The target is the dipteran homolog of RPAP2, an RNA polymerase II subunit B1 CTD phosphatase, and the sequence used may cover only one domain.

Target sequence: MEPRARSKSPKPKSPKSKRAAIMRQLRKMNEEQLRAAILKKKECNAKAAKIVEKLLDPIEDEKDLLKVLPDINQEHYQDIVEERAIMKICGFPLCKEQLGEIPKQKYHISSSSTKIYDLTERKHFCSGKCFKSSNYLKMQLLTSPLWLRDQEEIPEFKLLSLN

The site combines a helix near the target's N-terminus with a short helix and flanking loops near its C-terminus. A 75-residue minibinder meets it with two helices. Every structure and binding effect described here is a computed prediction, and nothing has been measured.

Starting design: MERRRGGMSREERKEEILDAIMGMMSFLFSELEDIIKAEKKSKDERSKIELRKMRRKLPDLLDKLLNMYEAVEEQ

The predicted pose of the binder on its target:
């Protein structure tokens, strides 16, 4: 039986065809990178949403609170504060106190200074202590996009000591 | 309904915008990687400070581009 001859390799591509193939490969690489970014963003947003939901209920362990902070932004934290206030509990996630009657006015003018205070944020907390503690924590949150935080150094988050 | 005027159709314009956004994101990802690498290798404190400033701004731009891509694609 005679050995069967193998087919020859494909024809060399023209310079224009070779350039078009290179551009198509570049576009494919860009599409893959984009799809990975979209998926990562979706995953990070879903994780953040679960954290927000968890922190609507009182959390007892400080370590459990601090552990989830790298995975949320200041907007998520503000959502937690506001949703807790709607439920008539103190906006600070470690606090179990119920909110009393909330002042209806939005602004306050201090008699000892010419400053105008926005009472909207203070109304979310049971006390000035919780307001200060919450703001101290919120300001430590990273402002970078969640889906890019793998490339960042995560700070050690600290709770305000009020002694 | 918008008519074509010797140029690109609406669908062709949308695709070109998406391609442009995708290309800009790829470029910025590469720049971010280069900046992170340069920051780690730098021995000059002033250079590190400038690289960290750029490192903080590029992620915000990437996020904006991704949001724009999603918004255009949805149309």
């Amino acid at each position: 039986m005679e050995p069967r001859a193998r087919s020859k390799s494909p024809k060399p591509k023209s310079p224009k065809s070779k350039r078009a193939a290179i551009m198509r490969q570049l576009r494919k690489m860009n599409e893959e990178q984009l799809r990975a970014a979209i998926l990562k963003k979706k995953e990070c947003n879903a994780k953040a949403a679960k954290i927000v939901e968890k922190l609507l209920d009182p959390i007892e362990d400080e370590k459990d609170l601090l552990k989830v902070l790298p995975d949320i932004n200041q907007e998520h934290y503000q959502d937690i504060v506001e949703e807790r206030a709607i439920m008539k509990i103190c906006g600070f996630p470690l606090c179990k106190e119920q909110l009393g009657e909330i002042p209806k006015q939005k602004y306050h003018i201090s008699s000892s200074s010419t400053k105008i205070y926005d009472l909207t944020e203070r109304k979310h907390f049971c006390s000035g202590k919780c307001f200060k503690s919450s703001n101290y924590l919120k300001m430590q949150l990273l402002t970078s996009p969640l889906w890019l935080r793998d490339q960042e150094e995560i700070p050690e988050f600290k709770l305000l000591s009020l002694n | 309904m918008e008519r074509r005027r010797g140029g690109m159709s609406r669908e062709e314009r949308k695709e070109e915008i998406l391609d442009a956004i995708m290309g800009m994101m790829s470029f910025l990802f590469s720049e971010l990687e280069d900046i992170i690498k340069a920051e780690k290798k730098s021995k000059d404190e002033r250079s590190k400070i400038e690289l960290r400033k750029m490192r903080r701004k590029l992620p915000d731009l990437l996020d904006k581009l991704l949001n724009m891509y999603e918004a255009v694609e949805e149309q």

On the binder's first helix, D19 forms a salt bridge with target R27, M22 and M25 cover target L34, and F29 rests on target Q33 and W147. On the second, P59, L62, D63 and L66 gather around the target's P145, W147 and L148, while N67 and E70 engage target K41. Each trial mutates the working design, the best so far, and is compared with it.

Trial 1 combines D19K and L66Y and is predicted to bind far more weakly. The model cannot place the variant reliably. Lysine puts a positive charge where the binder's aspartate paired with target R27, and tyrosine adds bulk where leucine fitted against target A37, K41 and W147. Either could be responsible.

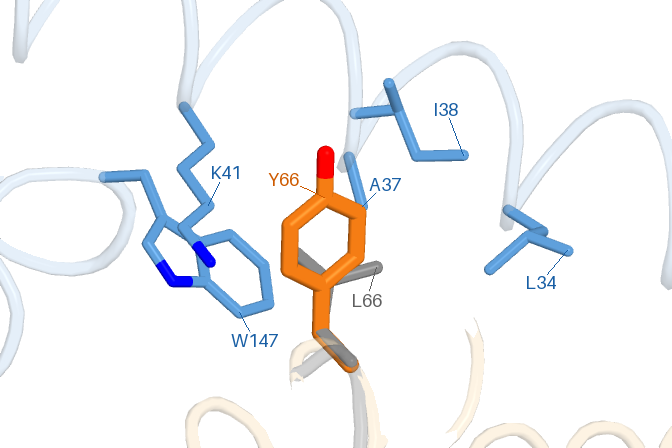
L66Y near target A37, K41 and W147, with the variant overlaid on the earlier pose, the old side chain gray, the new one orange and target residues blue. Each close-up shows one of several predicted models, with close polar atoms joined by dashes; a bond that most other predictions lack is treated as absent in the text.

Trial 2, with F29Q, I36V and L66A, is much less likely to bind, by the model. No dependable pose emerges. Binder F29 and L66 both lay against target W147, and I36 against target Q151. All three replacements remove hydrophobic surface, which plausibly leaves too little to hold the site.

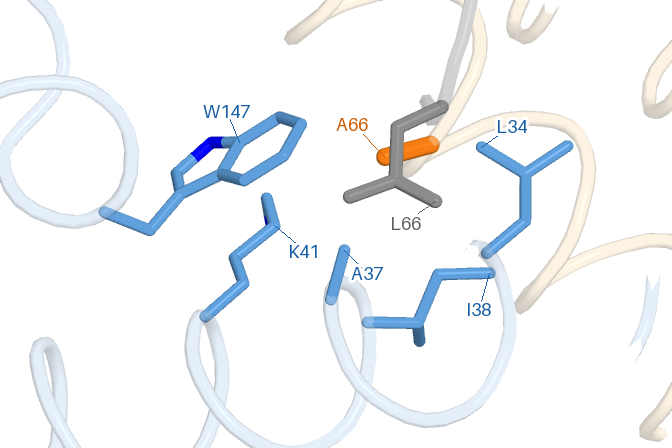
L66A with target L34, A37, I38, K41 and W147.

In trial 3, L66W and Y69V underperform badly in silico. The binder's position becomes uncertain. Tryptophan may be too large for the leucine's space beside target A37 and W147, while valine may be too short to replace the tyrosine's contact with target L34.

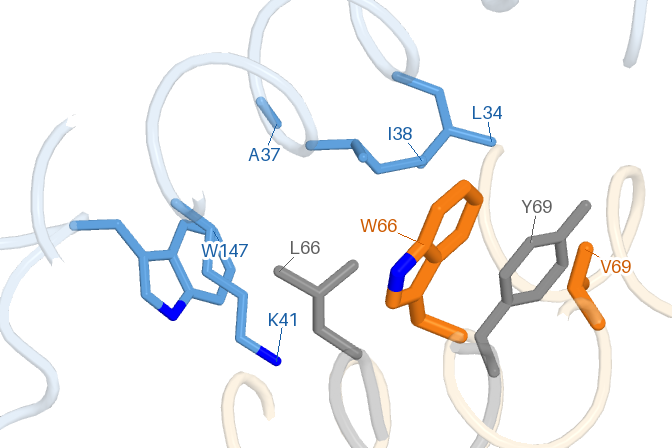
L66W and Y69V near target L34, A37, I38, K41 and W147.

Trial 4 introduces D19E, G23N and E70Q, which together are predicted to improve binding. Binder E19 keeps the salt bridge to target R27, and N23 makes a hydrogen bond to target N30, which glycine only grazed. Binder Q70 gives up the salt bridge to target K41, but binder D63 takes it over. The added hydrogen bond may help, though no mutation is tested alone. All three enter the working design.

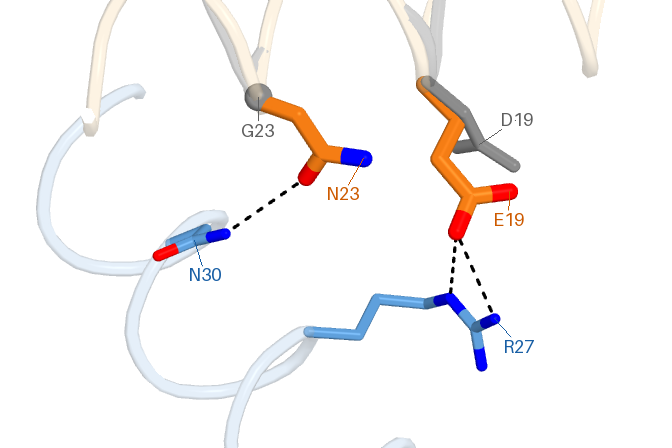
D19E and G23N beside target R27 and N30.

With E19Y, F29L and L66A in trial 5, the modelled interaction gets much weaker. Binder Y19 lies against target R27 but cannot form a salt bridge. Binder L29 retains target W147 and loses Q33, and binder A66 reaches only target K41, giving up A37, I38 and W147. Both charge pairing and hydrophobic coverage shrink, and either loss could matter.

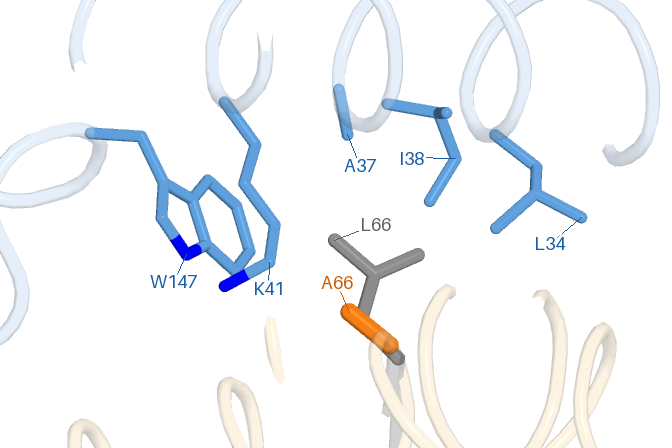
L66A shown against target L34, A37, I38, K41 and W147.

Trial 6 pairs S26G with D63N and outperforms the working design in silico. Glycine drops the serine's hydrogen bonds to target N30 and Q33. Binder N63 still touches target P145 and hydrogen-bonds to W147, but loses the salt bridge to K41. That target lysine gains a hydrogen bond from binder Q70, and binder E19 adds packing against target R27. A closer fit is possible, but the contacts do not clearly explain the gain. Both mutations are kept.

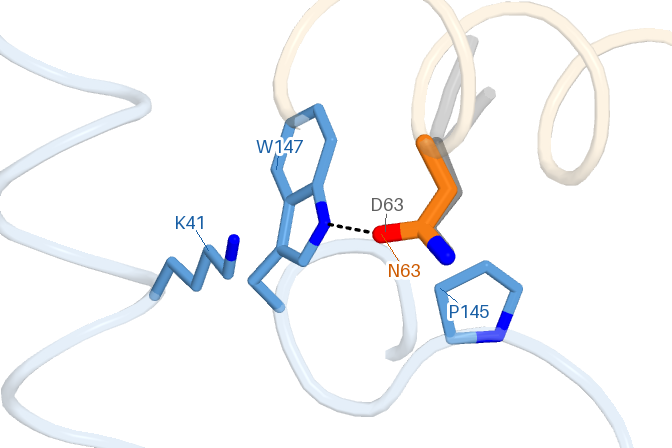
D63N among target K41, P145 and W147.

E19T and Y69L, in trial 7, are predicted to impair binding severely. The model finds no convincing arrangement. Threonine lacks the charge and reach that binder E19 brought to target R27, and leucine removes the ring that lay on target L34. Their separate effects are unknown.

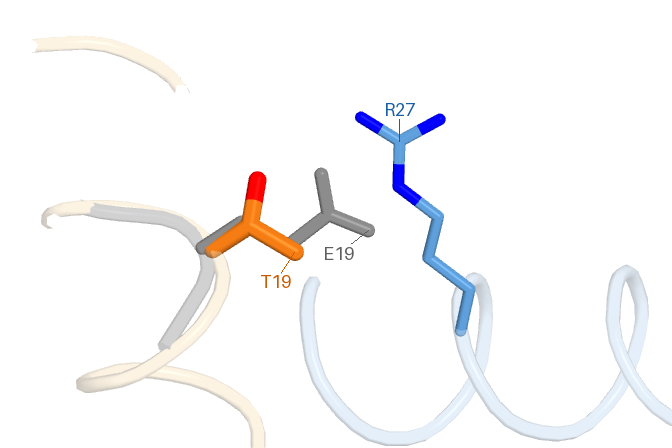
E19T near target R27, with the variant superposed on the earlier pose.

Trial 8 makes R55W alone, and the variant is predicted to bind much more weakly. The binder's arginine donated a hydrogen bond to the backbone of target Q151, whereas tryptophan hardly reaches that residue. A long, flexible hydrogen-bond donor seems to suit this polar loop better than a rigid ring.

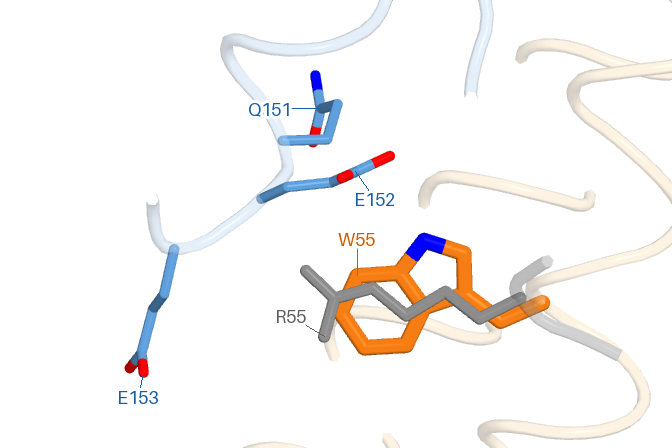
R55W beside target Q151, E152 and E153.

Trial 9 carries M22F and R55K and is far less likely to bind, by the model. Binder F22 keeps the methionine's contacts with target N30, E31 and L34 and adds R27. However, binder E19 stops packing on that arginine and binder N23 loses its hydrogen bond to target N30, perhaps because the ring crowds them. Binder K55 holds no lasting contact, which hints that positive charge alone cannot replace arginine.

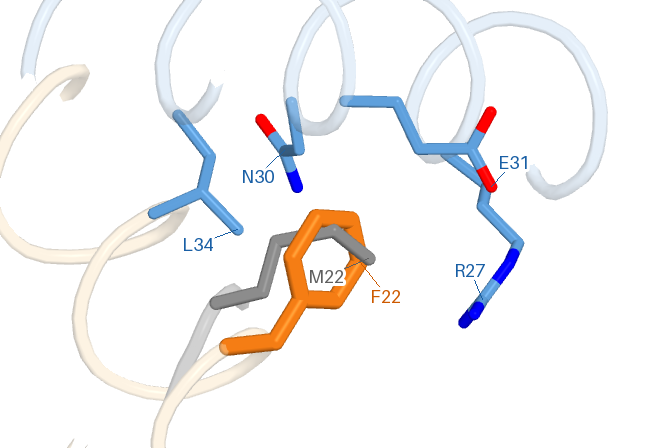
M22F with target R27, N30, E31 and L34.

In trial 10, the single mutation P59F makes the modelled interaction stronger. The binder's proline touched target P145 and L148, and phenylalanine extends that contact to S144, Q151 and E152. Binder R55 trades its backbone hydrogen bond for a salt bridge with target E152, and binder R56 gains hydrogen bonds to target T143, although binder L62 leaves target L148. The ring probably fills space that proline left open, and removing a proline may also steady the helix. P59F joins the working design.

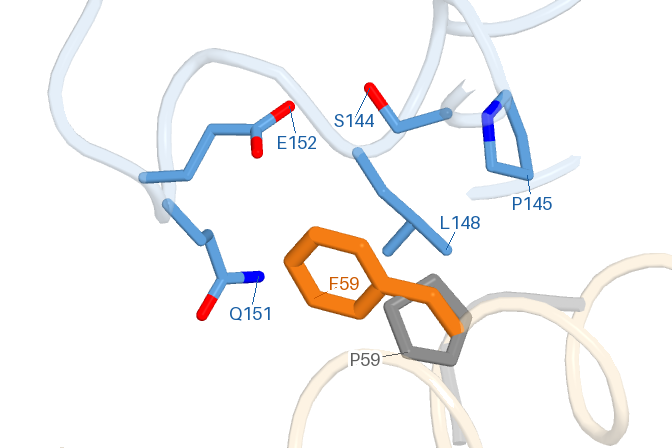
P59F among target S144, P145, L148, Q151 and E152.

Trial 11, with E19F, M22A and I36D, underperforms in silico. Binder F19 still lies on target R27 but without the salt bridge, A22 only brushes target N30 and L34, and D36 loses the isoleucine's hold on target Q151. Binder R55 also parts from target E152, and F59 from target S144 and P145, suggesting that changes on the first helix loosen the second.

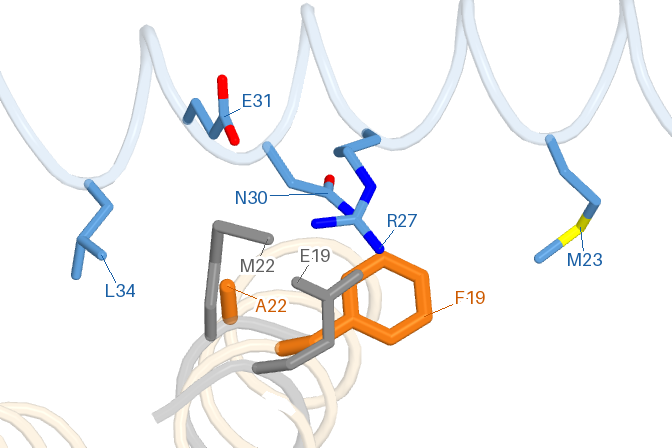
M22A and E19F near target M23, R27, N30, E31 and L34.

Trial 12 brings F29Y, L32F and L66A, and is predicted to impair binding sharply. The complex has no trustworthy pose. Tyrosine adds a hydroxyl near target Q33 and W147, and phenylalanine enlarges a residue that scarcely met target Q151. Alanine again removes most of the binder side chain lying on target A37, K41 and W147. L66A is a recurring suspect, but it has always come with other mutations.

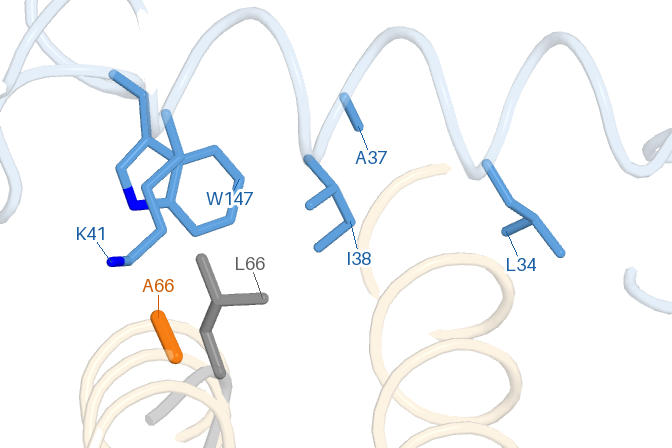
L66A in the region of target L34, A37, I38, K41 and W147.

With F59Y and L66W, trial 13 is predicted to bind far more weakly. Its placement is unresolved. The new hydroxyl may be hard to accommodate where binder F59 nestled among target P145, L148 and their neighbours, but the bulky tryptophan near target A37 and W147 could explain the loss by itself.

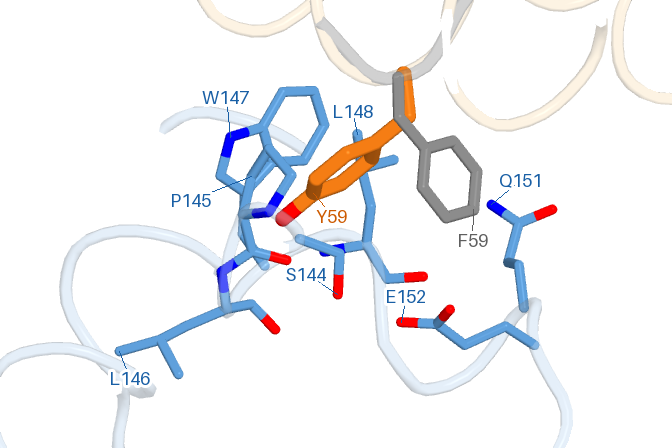
F59Y near target S144, P145, W147, L148, Q151 and E152, with the variant overlaid on the earlier pose.

Trial 14 tests L66F alone, and the modelled interaction becomes much weaker. The model no longer settles on a pose. Phenylalanine is hydrophobic like leucine, so shape is the likely problem in the space bounded by target A37, K41 and W147. This fits the poor showing of variants with tyrosine or tryptophan here, while the alanine variants suggest that the space also needs filling.

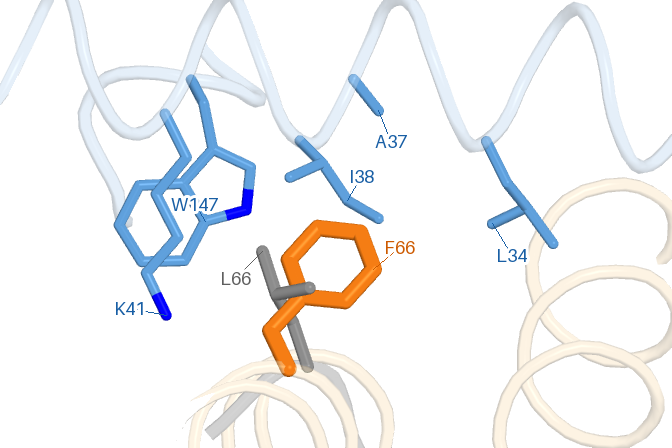
L66F beside target L34, A37, I38, K41 and W147.

G26H and L32H make trial 15 much less likely to bind, by the model. No credible pose remains. Binder G26 only skimmed target N30 and Q33, and L32 only skimmed target Q151, so little direct contact is at stake. Histidine may instead obstruct the approach to the target helix at position 26, or disturb the binder's own packing at 32.

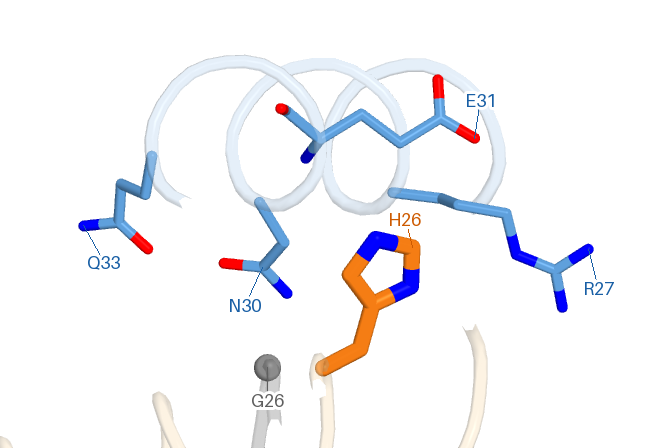
G26H facing target R27, N30, E31 and Q33.

Trial 16 combines N23T and R56D and performs about the same in silico. Threonine loses the hydrogen bond to target N30. Aspartate gives up the arginine's contacts with target T143 and S144 and puts a negative charge near target E152. The contacts do not explain this tolerance, but it suggests that neither original side chain is essential. The working design stays as it is.

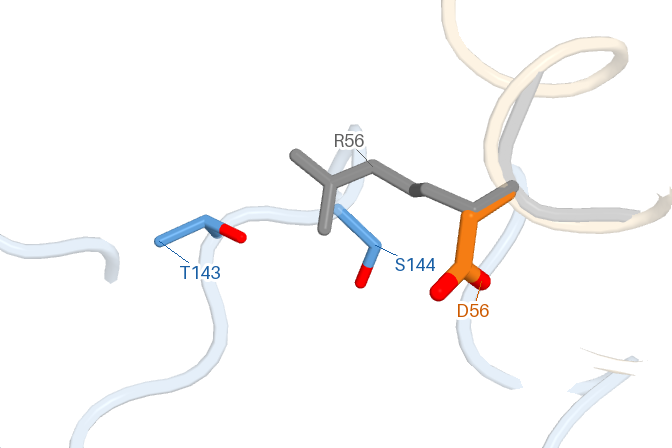
R56D near target T143 and S144.

In trial 17, R55Q and R56M are predicted to impair binding heavily. The model cannot position the binder with confidence. Glutamine cannot keep the salt bridge to target E152, and methionine cannot replace the arginine's hydrogen bonds to target T143. Since binder position 56 tolerated aspartate in the previous trial, R55Q is the likelier cause.

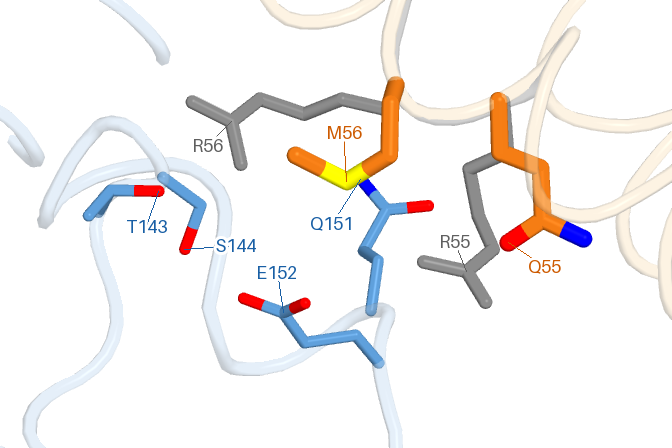
R56M and R55Q near target T143, S144, Q151 and E152, with the variant superposed on the earlier pose.

The best design overall comes from trial 10 and carries D19E, G23N, S26G, P59F, D63N and E70Q. It is predicted to bind far more tightly than the starting design, and its interface is modelled with confidence.

Final design: MERRRGGMSREERKEEILEAIMNMMGFLFSELEDIIKAEKKSKDERSKIELRKMRRKLFDLLNKLLNMYQAVEEQ

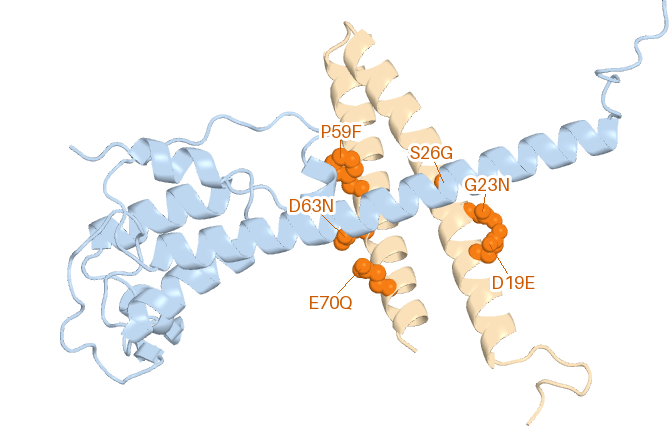
The final complex, with the target pale blue, the binder pale orange and side chains that differ from the start as orange spheres.

The predictions favor a closely fitted hydrophobic centre around target L34 and W147. The clearest preferences in the binder are leucine at 66, phenylalanine at 59 to span the target surface from S144 to E152, and arginine at 55 to reach target E152. Binder M22, M25 and Y69 cover target L34, F29 and L62 cover target W147, and I36 meets target Q151, though none of these is tested alone.

Around that centre, the model favors an acidic residue at binder position 19 opposite target R27, a small one at 26, and neutral amides at 63, 67 and 70 to hydrogen-bond with target W147 and K41. The evidence for these comes from combined mutations or from contacts alone. Binder positions 23 and 56 appear more forgiving. The predictions argue against aromatic residues or alanine at 66, replacing R55, removing the negative charge at 19, and adding bulk at 22 or 26.